User: The target is a DUF4279 domain-containing protein from Neisseriaceae: METTNLNECHLYFALTGNGFDPDKISTTLSTKATKIVREGSRIPGKIPVCSSWKYGTPLLRNGDVFRLGEIAEELIIPLLPLQEKITELIKIHNLSAIFMVVLTISTDEQDSTPALCFSPAVIEFCHSVGASIELDLYRS

The starting binder is a nanobody: EVQLVESGGGLVQAGGSLGLSCSASGLDISYYSMGWYRQAPGKQREFVARIKPLGRTDYADTVKGRFTISRDNAKNTVYLQMNSLKPEDTAVYYCSSDSLILKSYWGQGTLVTVSS

This is the structural model for those sequences.
Amino acid sequence: METTNLNECHLYFALTGNGFDPDKISTTLSTKATKIVREGSRIPGKIPVCSSWKYGTPLLRNGDVFRLGEIAEELIIPLLPLQEKITELIKIHNLSAIFMVVLTISTDEQDSTPALCFSPAVIEFCHSVGASIELDLYRS
Amino acid sequence: EVQLVESGGGLVQAGGSLGLSCSASGLDISYYSMGWYRQAPGKQREFVARIKPLGRTDYADTVKGRFTISRDNAKNTVYLQMNSLKPEDTAVYYCSSDSLILKSYWGQGTLVTVSS
Repeated sequence: METTNLNECHLYFALTGNGFDPDKISTTLSTKATKIVREGSRIPGKIPVCSSWKYGTPLLRNGDVFRLGEIAEELIIPLLPLQEKITELIKIHNLSAIFMVVLTISTDEQDSTPALCFSPAVIEFCHSVGASIELDLYRS
Repeated sequence: EVQLVESGGGLVQAGGSLGLSCSASGLDISYYSMGWYRQAPGKQREFVARIKPLGRTDYADTVKGRFTISRDNAKNTVYLQMNSLKPEDTAVYYCSSDSLILKSYWGQGTLVTVSS
């Protein structure tokens, strides 16, 4: 029997703000963004209202979603040696830092809901760069 | 091009020891969980050991206490020390980039044969 309901997740660290060049973030950190969002790129003068430099996972599904804490820890590993540079960029460009978890939960009553547990390493990284931890929760 | 190259396989008597190495190129192993898997003829590939970027290790129950995974990030190399070998440890051993986020890469394998 096939089910159409899926657990899905996408995690990312982002630097967001106005009037900065996201490509400069990539060069300063020697790290490619997984996604760049440029203010006004969809509707000029309106949306998006901010630019973003994002470093994230691809879309992950099903059993992988139950390992959210491990995924979060793996994602920040390349960023750990960059903490001081990240805090400098935040200060210079007046940026906001966000650690985002986008989670879609299966509506099948027989499916377990994913647990979310952040290791001390993830918590410490977010604290050190002043990142909020945010959850965007959806039903599939 | 990413390459993982295993070495150190061979023939060993039961109760003996053998050390495997996995040299990586095109990939910085310091960012990856690295793992060893094995496949005996006619069997499915099975997990043996994993080492995470922050140093935590996991082992299959069948090898706990006998095998030790380690890494040397400066040499971009992962190791598997196998002690107290048994005939049922006979398999082709594969090194893998055991990532939850990125594409997994696999080596070509190195044969370990344990004779009784």

How does it sit?

Model: Its loops meet a largely helical, acidic patch. With each chain numbered sequentially, not by an antibody scheme, binder Lys52 and Arg56 in CDR2 form salt bridges to target Glu70 and Glu73. Binder Tyr31 in CDR1 joins Pro53 and Leu54 around target Ile77, while Leu100 and Ile101 in CDR3 cover target Ile71. All structures and outcomes here are computed, not measured.

User: Is Tyr31Gln + Leu54Tyr + Ser99Val an upgrade for the binder?

Model: No, it is predicted to be a large downgrade. Binder Tyr31 and Leu54 normally touch target Ile77, and Ser99 gives target Glu74 a hydrogen bond that a valine side chain cannot. The variant has no reliable placement, and no single edit can be blamed.

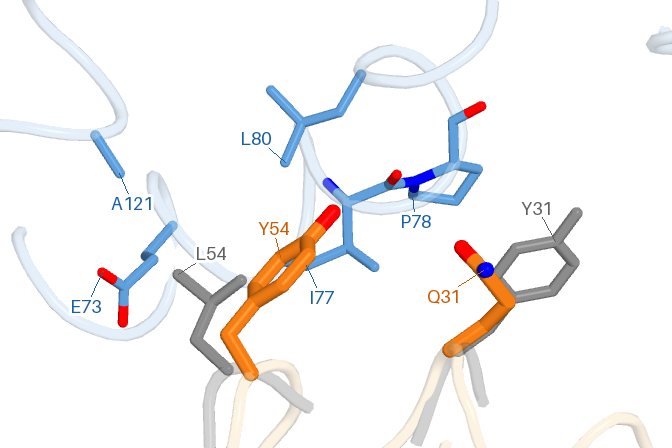
Leu54Tyr and Tyr31Gln overlaid on the earlier pose, with old side chains gray, new ones orange and target residues, including Glu73 and Ile77, blue. These views use one predicted model apiece and draw its polar contacts as dashes; the text follows the consensus of the predictions, so the two can differ.

User: Can Pro53Ser + Leu54Gln + Ile101Val out-bind the starting design?

Model: No, it is predicted to fall short. Two nonpolar neighbours of target Ile77 turn polar, and the side chain against target Ile71 and Leu75 shrinks. Lost hydrophobic contact is plausible, though the new arrangement is uncertain.

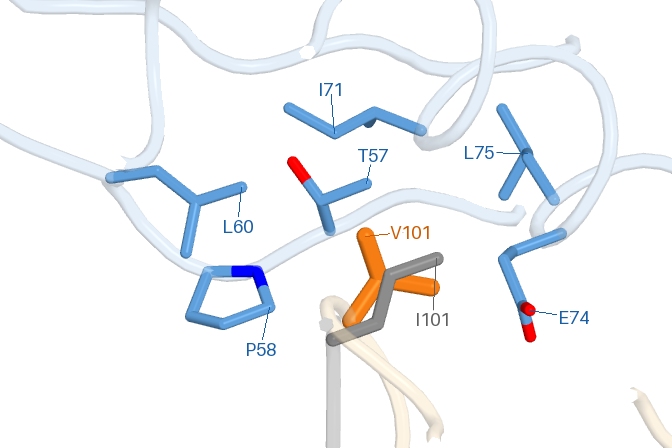
Ile101Val beside target Thr57, Ile71, Glu74 and Leu75.

User: Does Leu100Val bind less or more avidly than the starting design?

Model: Less avidly, by prediction. The leucine lies against target Arg67, Glu70 and Ile71. Valine may reach them less well in this setting, but there is no dependable structure to check.

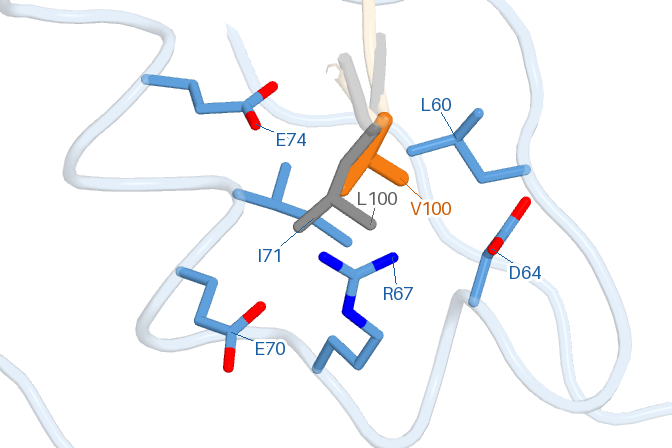
Leu100Val beside target Arg67, Glu70 and Ile71.

User: Predict the effect of Tyr31Ile + Lys52Ala + Arg56Met on complex formation.

Model: It is predicted to be favoured, making this variant the current lead. Binder Ile31 still touches target Ile77, and Ala52 rests against target Glu70 and Glu73. Binder Met56 spreads over target Gly69, Glu70, Cys117, Phe118 and Ser119, with a backbone hydrogen bond to Glu73. Elsewhere, binder Ser33 gains a hydrogen bond to target Glu74 as Leu100 loses its own. Closer packing may outweigh the lost salt bridges, though the edits cannot be credited separately.

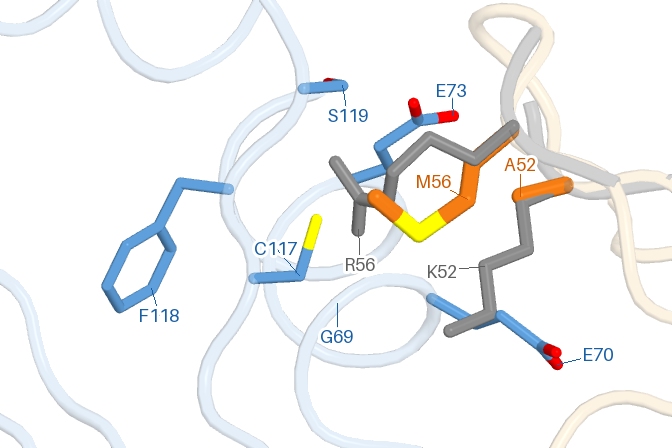
Arg56Met and Lys52Ala near target Glu70, Glu73 and Phe118, with the old binder overlaid on the new pose.

User: Is Leu54Val an upgrade on the current lead?

Model: No, a large predicted downgrade, with no trustworthy pose. The leucine now nestles among target Glu73, Ile76, Ile77, Leu80 and Ala121, and valine is probably too short for that mostly hydrophobic patch.

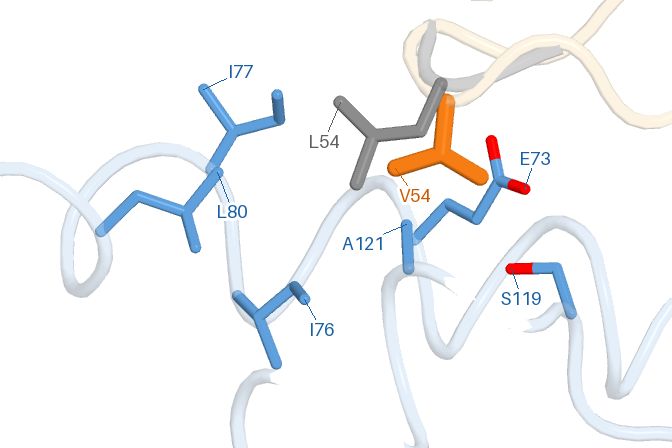
Leu54Val overlaid on the earlier pose near target Ile76, Ile77 and Leu80.

User: Can Met56Thr out-bind the current lead?

Model: No, it is expected to fall far short. Methionine stretches from target Gly69 to the loop around Phe118. Short, polar threonine likely cannot span that distance, though its placement is unresolved.

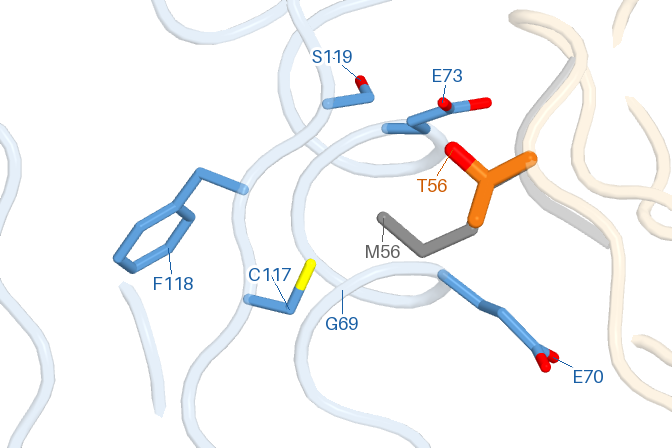
Met56Thr overlaid on the earlier pose near target Gly69, Cys117 and Phe118.

User: Does Ala52Val + Asp58Thr + Ile101Leu bind less or more avidly?

Model: Far less avidly, the prediction says. In the current lead, Ala52 fits against target Glu70 and Glu73, Asp58 lies near target Glu70, and Ile101 touches target Thr57 and Glu74. Valine might crowd the helix, but with combined edits and no settled pose, that is a guess.

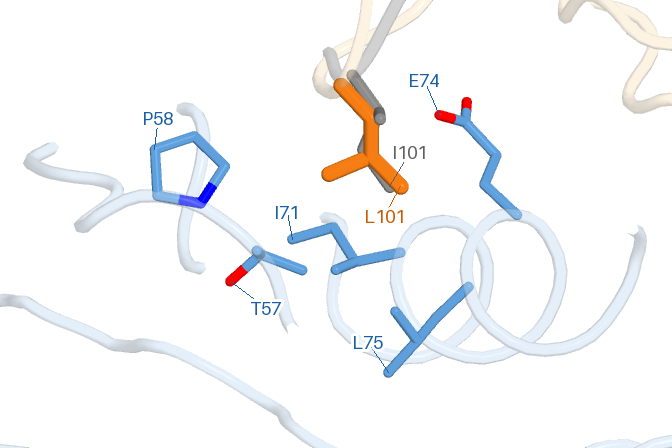
Ile101Leu beside target Thr57, Ile71 and Glu74.

User: What does Ile101His do to complex formation?

Model: It is predicted to disfavour it. Isoleucine offers an aliphatic surface to target Thr57 and Glu74. A flat, polar ring may fit there poorly, although its contacts cannot be assigned.

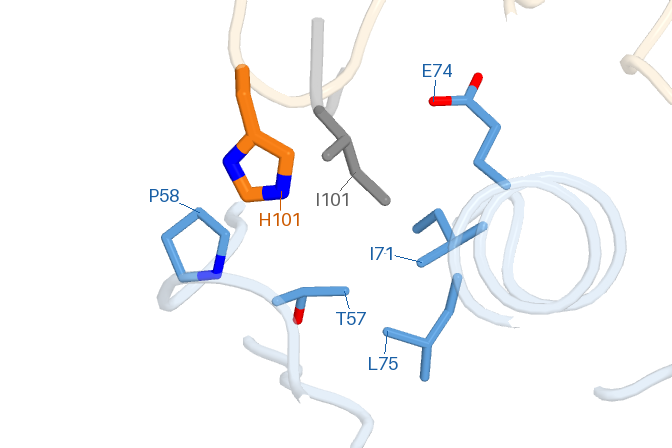
Ile101His beside target Thr57, Glu74 and Leu75.

User: Is Asp98Glu + Ser99Gly + Leu100Asp an upgrade?

Model: No, a steep predicted downgrade, without a credible pose. Beforehand, binder Asp98 forms a salt bridge with target Arg67, Ser99 bonds to target Glu74, and Leu100 meets target Leu60, Asp64, Arg67 and Ile71. A shifted bridge, a looser loop or a buried charge could each contribute.

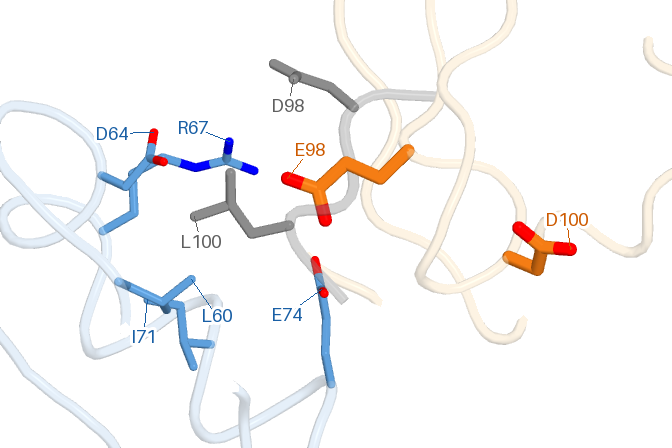
Leu100Asp and Asp98Glu overlaid on the earlier pose near target Asp64, Arg67 and Ile71.

User: Can Pro53Asn out-bind the current lead?

Model: No, it falls far short in the prediction and cannot be placed reliably. Proline presses against target Glu74 and Ile77. Asparagine probably sacrifices both that nonpolar contact and the loop's stiffness.

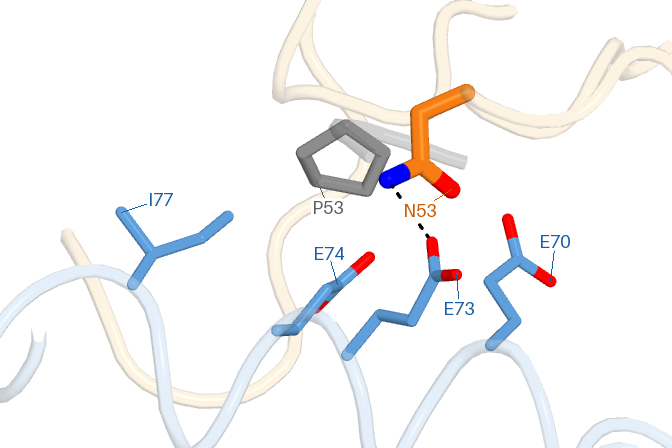
Pro53Asn beside target Glu74 and Ile77.

User: Does Leu100Lys bind less or more avidly?

Model: Far less avidly, as modelled. Its pose is unclear, but putting a charge where leucine meets target Leu60 and Ile71 likely costs more than nearby target Asp64 can repay.

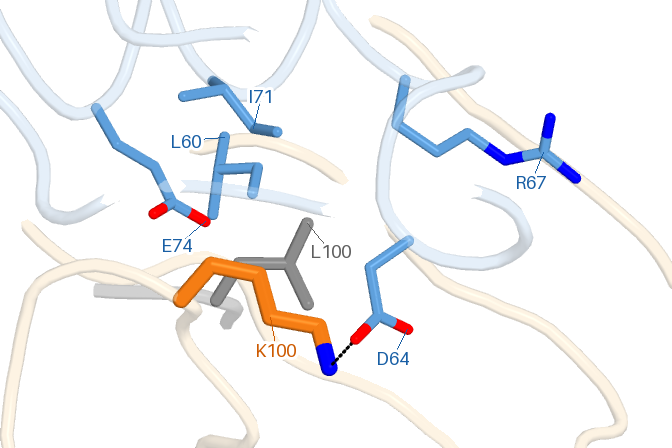
Leu100Lys beside target Leu60, Asp64 and Ile71.

User: Predict the effect of Ile101Leu alone on complex formation.

Model: It is predicted to be favoured, and the edit joins the current lead. Leucine keeps the contacts with target Thr57 and Glu74. Binder residues 100 and 101 both gain backbone hydrogen bonds to that glutamate, while Ser99 loses its bond. Moving the side-chain branch outward may let the backbone settle closer. This also suggests that the earlier loss with Ile101Leu involves Ala52Val, Asp58Thr or both.

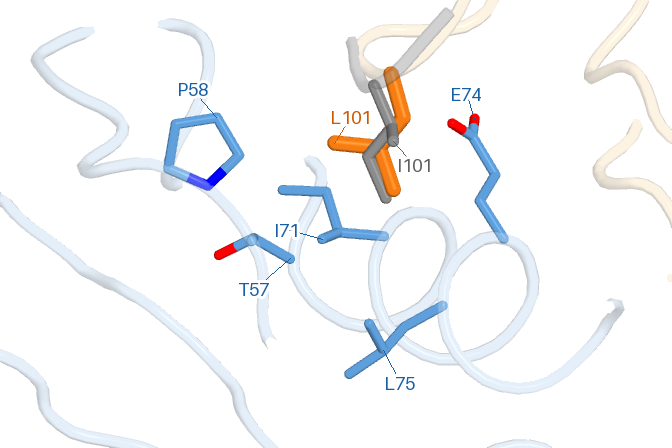
Ile101Leu beside target Thr57, Glu74 and Leu75.

User: Is Leu54Ala an upgrade?

Model: No, a large predicted downgrade, with no clear docking position. A methyl group can hardly replace leucine against target Ile76, Ile77, Leu80 and Ala121. As with valine, lost reach seems the likely cause.

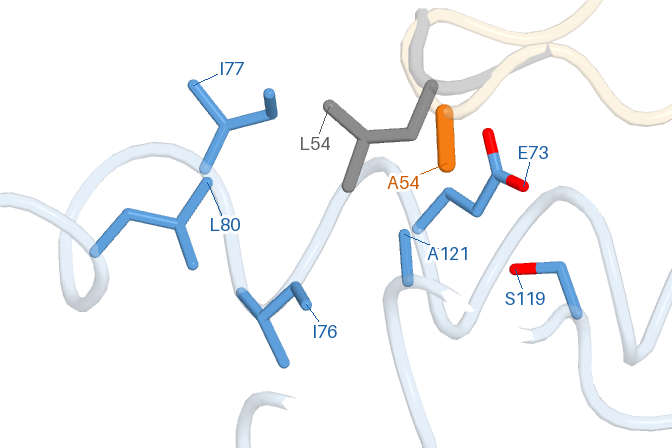
Leu54Ala overlaid on the earlier pose near target Ile76, Leu80 and Ala121.

User: Can Arg50Ser out-bind the current lead?

Model: No, it is predicted to fall far short. The arginine lies along target Arg67 and Glu70 and forms a salt bridge with the latter. Serine makes only a hydrogen bond to that glutamate, and binder Met56 loses contact with it. The bridge and packing apparently outweigh any repulsion between the arginines.

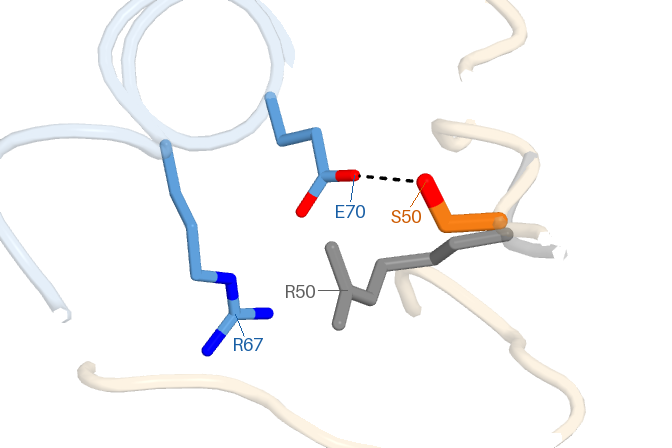
Arg50Ser beside target Arg67 and Glu70.

User: Does Asp58Asn bind less or more avidly?

Model: More avidly, by prediction, so the edit is kept. Aspartate holds a negative charge near target Glu70, whereas neutral, similarly sized asparagine only grazes it. Relief from repulsion is the likely benefit.

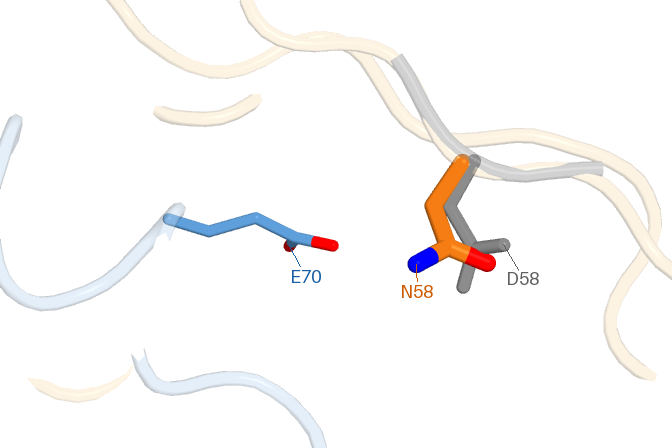
Asp58Asn beside target Glu70.

User: How does Leu100Val affect complex formation in the current lead?

Model: It is now predicted to favour it, and the edit is carried forward. Valine retains contact with target Asp64, Arg67 and Ile71, keeps the backbone bond to Glu74 and adds Leu60. Binder Leu101 also reaches target Leu75. Since the same edit sets the starting design back, its value seems to depend on the intervening edits, perhaps neighbouring Ile101Leu.

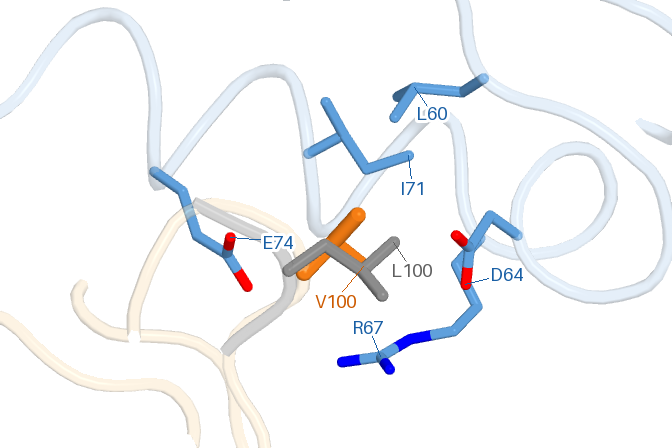
Leu100Val beside target Leu60, Arg67 and Ile71.

User: Is Arg50Ser an upgrade in this setting?

Model: No, again a large predicted downgrade. Serine trades the packing and salt bridge for a hydrogen bond to target Glu70. Binder Ser99 regains its bond to target Glu74, apparently too little to compensate.

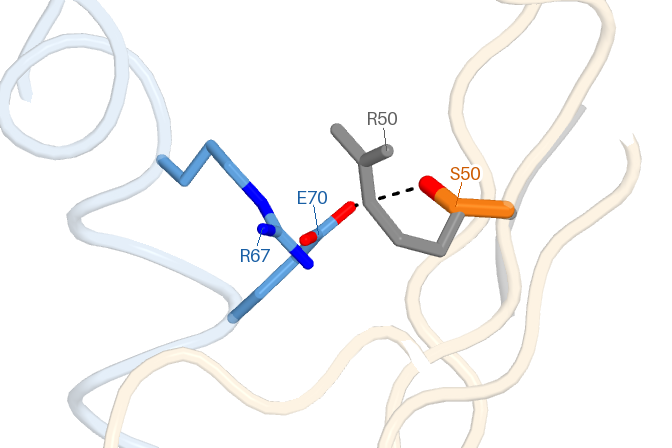
Arg50Ser beside target Arg67 and Glu70.

User: Which design is best overall?

Model: The one carrying Tyr31Ile + Lys52Ala + Arg56Met + Asp58Asn + Leu100Val + Ile101Leu. It is predicted to bind far better than the start, with a confidently modelled interface: EVQLVESGGGLVQAGGSLGLSCSASGLDISIYSMGWYRQAPGKQREFVARIAPLGMTNYADTVKGRFTISRDNAKNTVYLQMNSLKPEDTAVYYCSSDSVLLKSYWGQGTLVTVSS

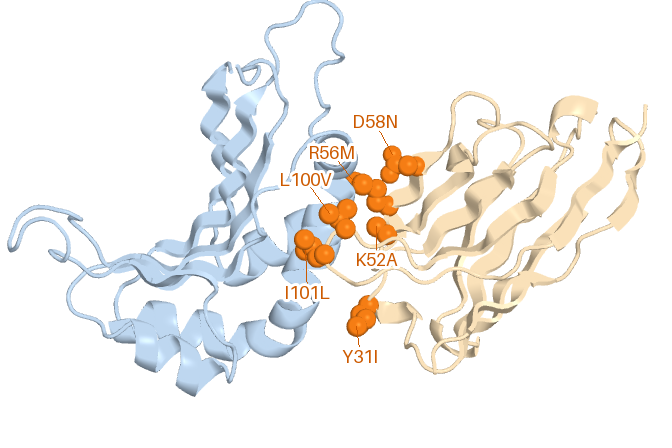
The whole final complex, with the target pale blue, the binder pale orange and side chains that differ from the start as orange spheres.

User: What does this target want from a binder?

Model: The predictions favour well-fitted nonpolar side chains around selected polar contacts, despite the acidic surface. Binder Ile31, Pro53 and Leu54 cover the patch around target Ile77, small Ala52 sits against the helix, and long Met56 reaches the loop at target Cys117. In CDR3, aliphatic Val100 and Leu101 cover target Ile71 while their backbones bond to target Glu74.

The favoured charges have partners: binder Arg50 with target Glu70, and binder Asp98 with target Arg67. Binder position 58 does better with neutral asparagine, which hydrogen-bonds to target Glu70 in the final design.

On the binder, the predictions argue against shortening Leu54 or Met56, giving up Arg50, leaving an acid at 58, or putting polar or charged side chains at 53, 100 or 101.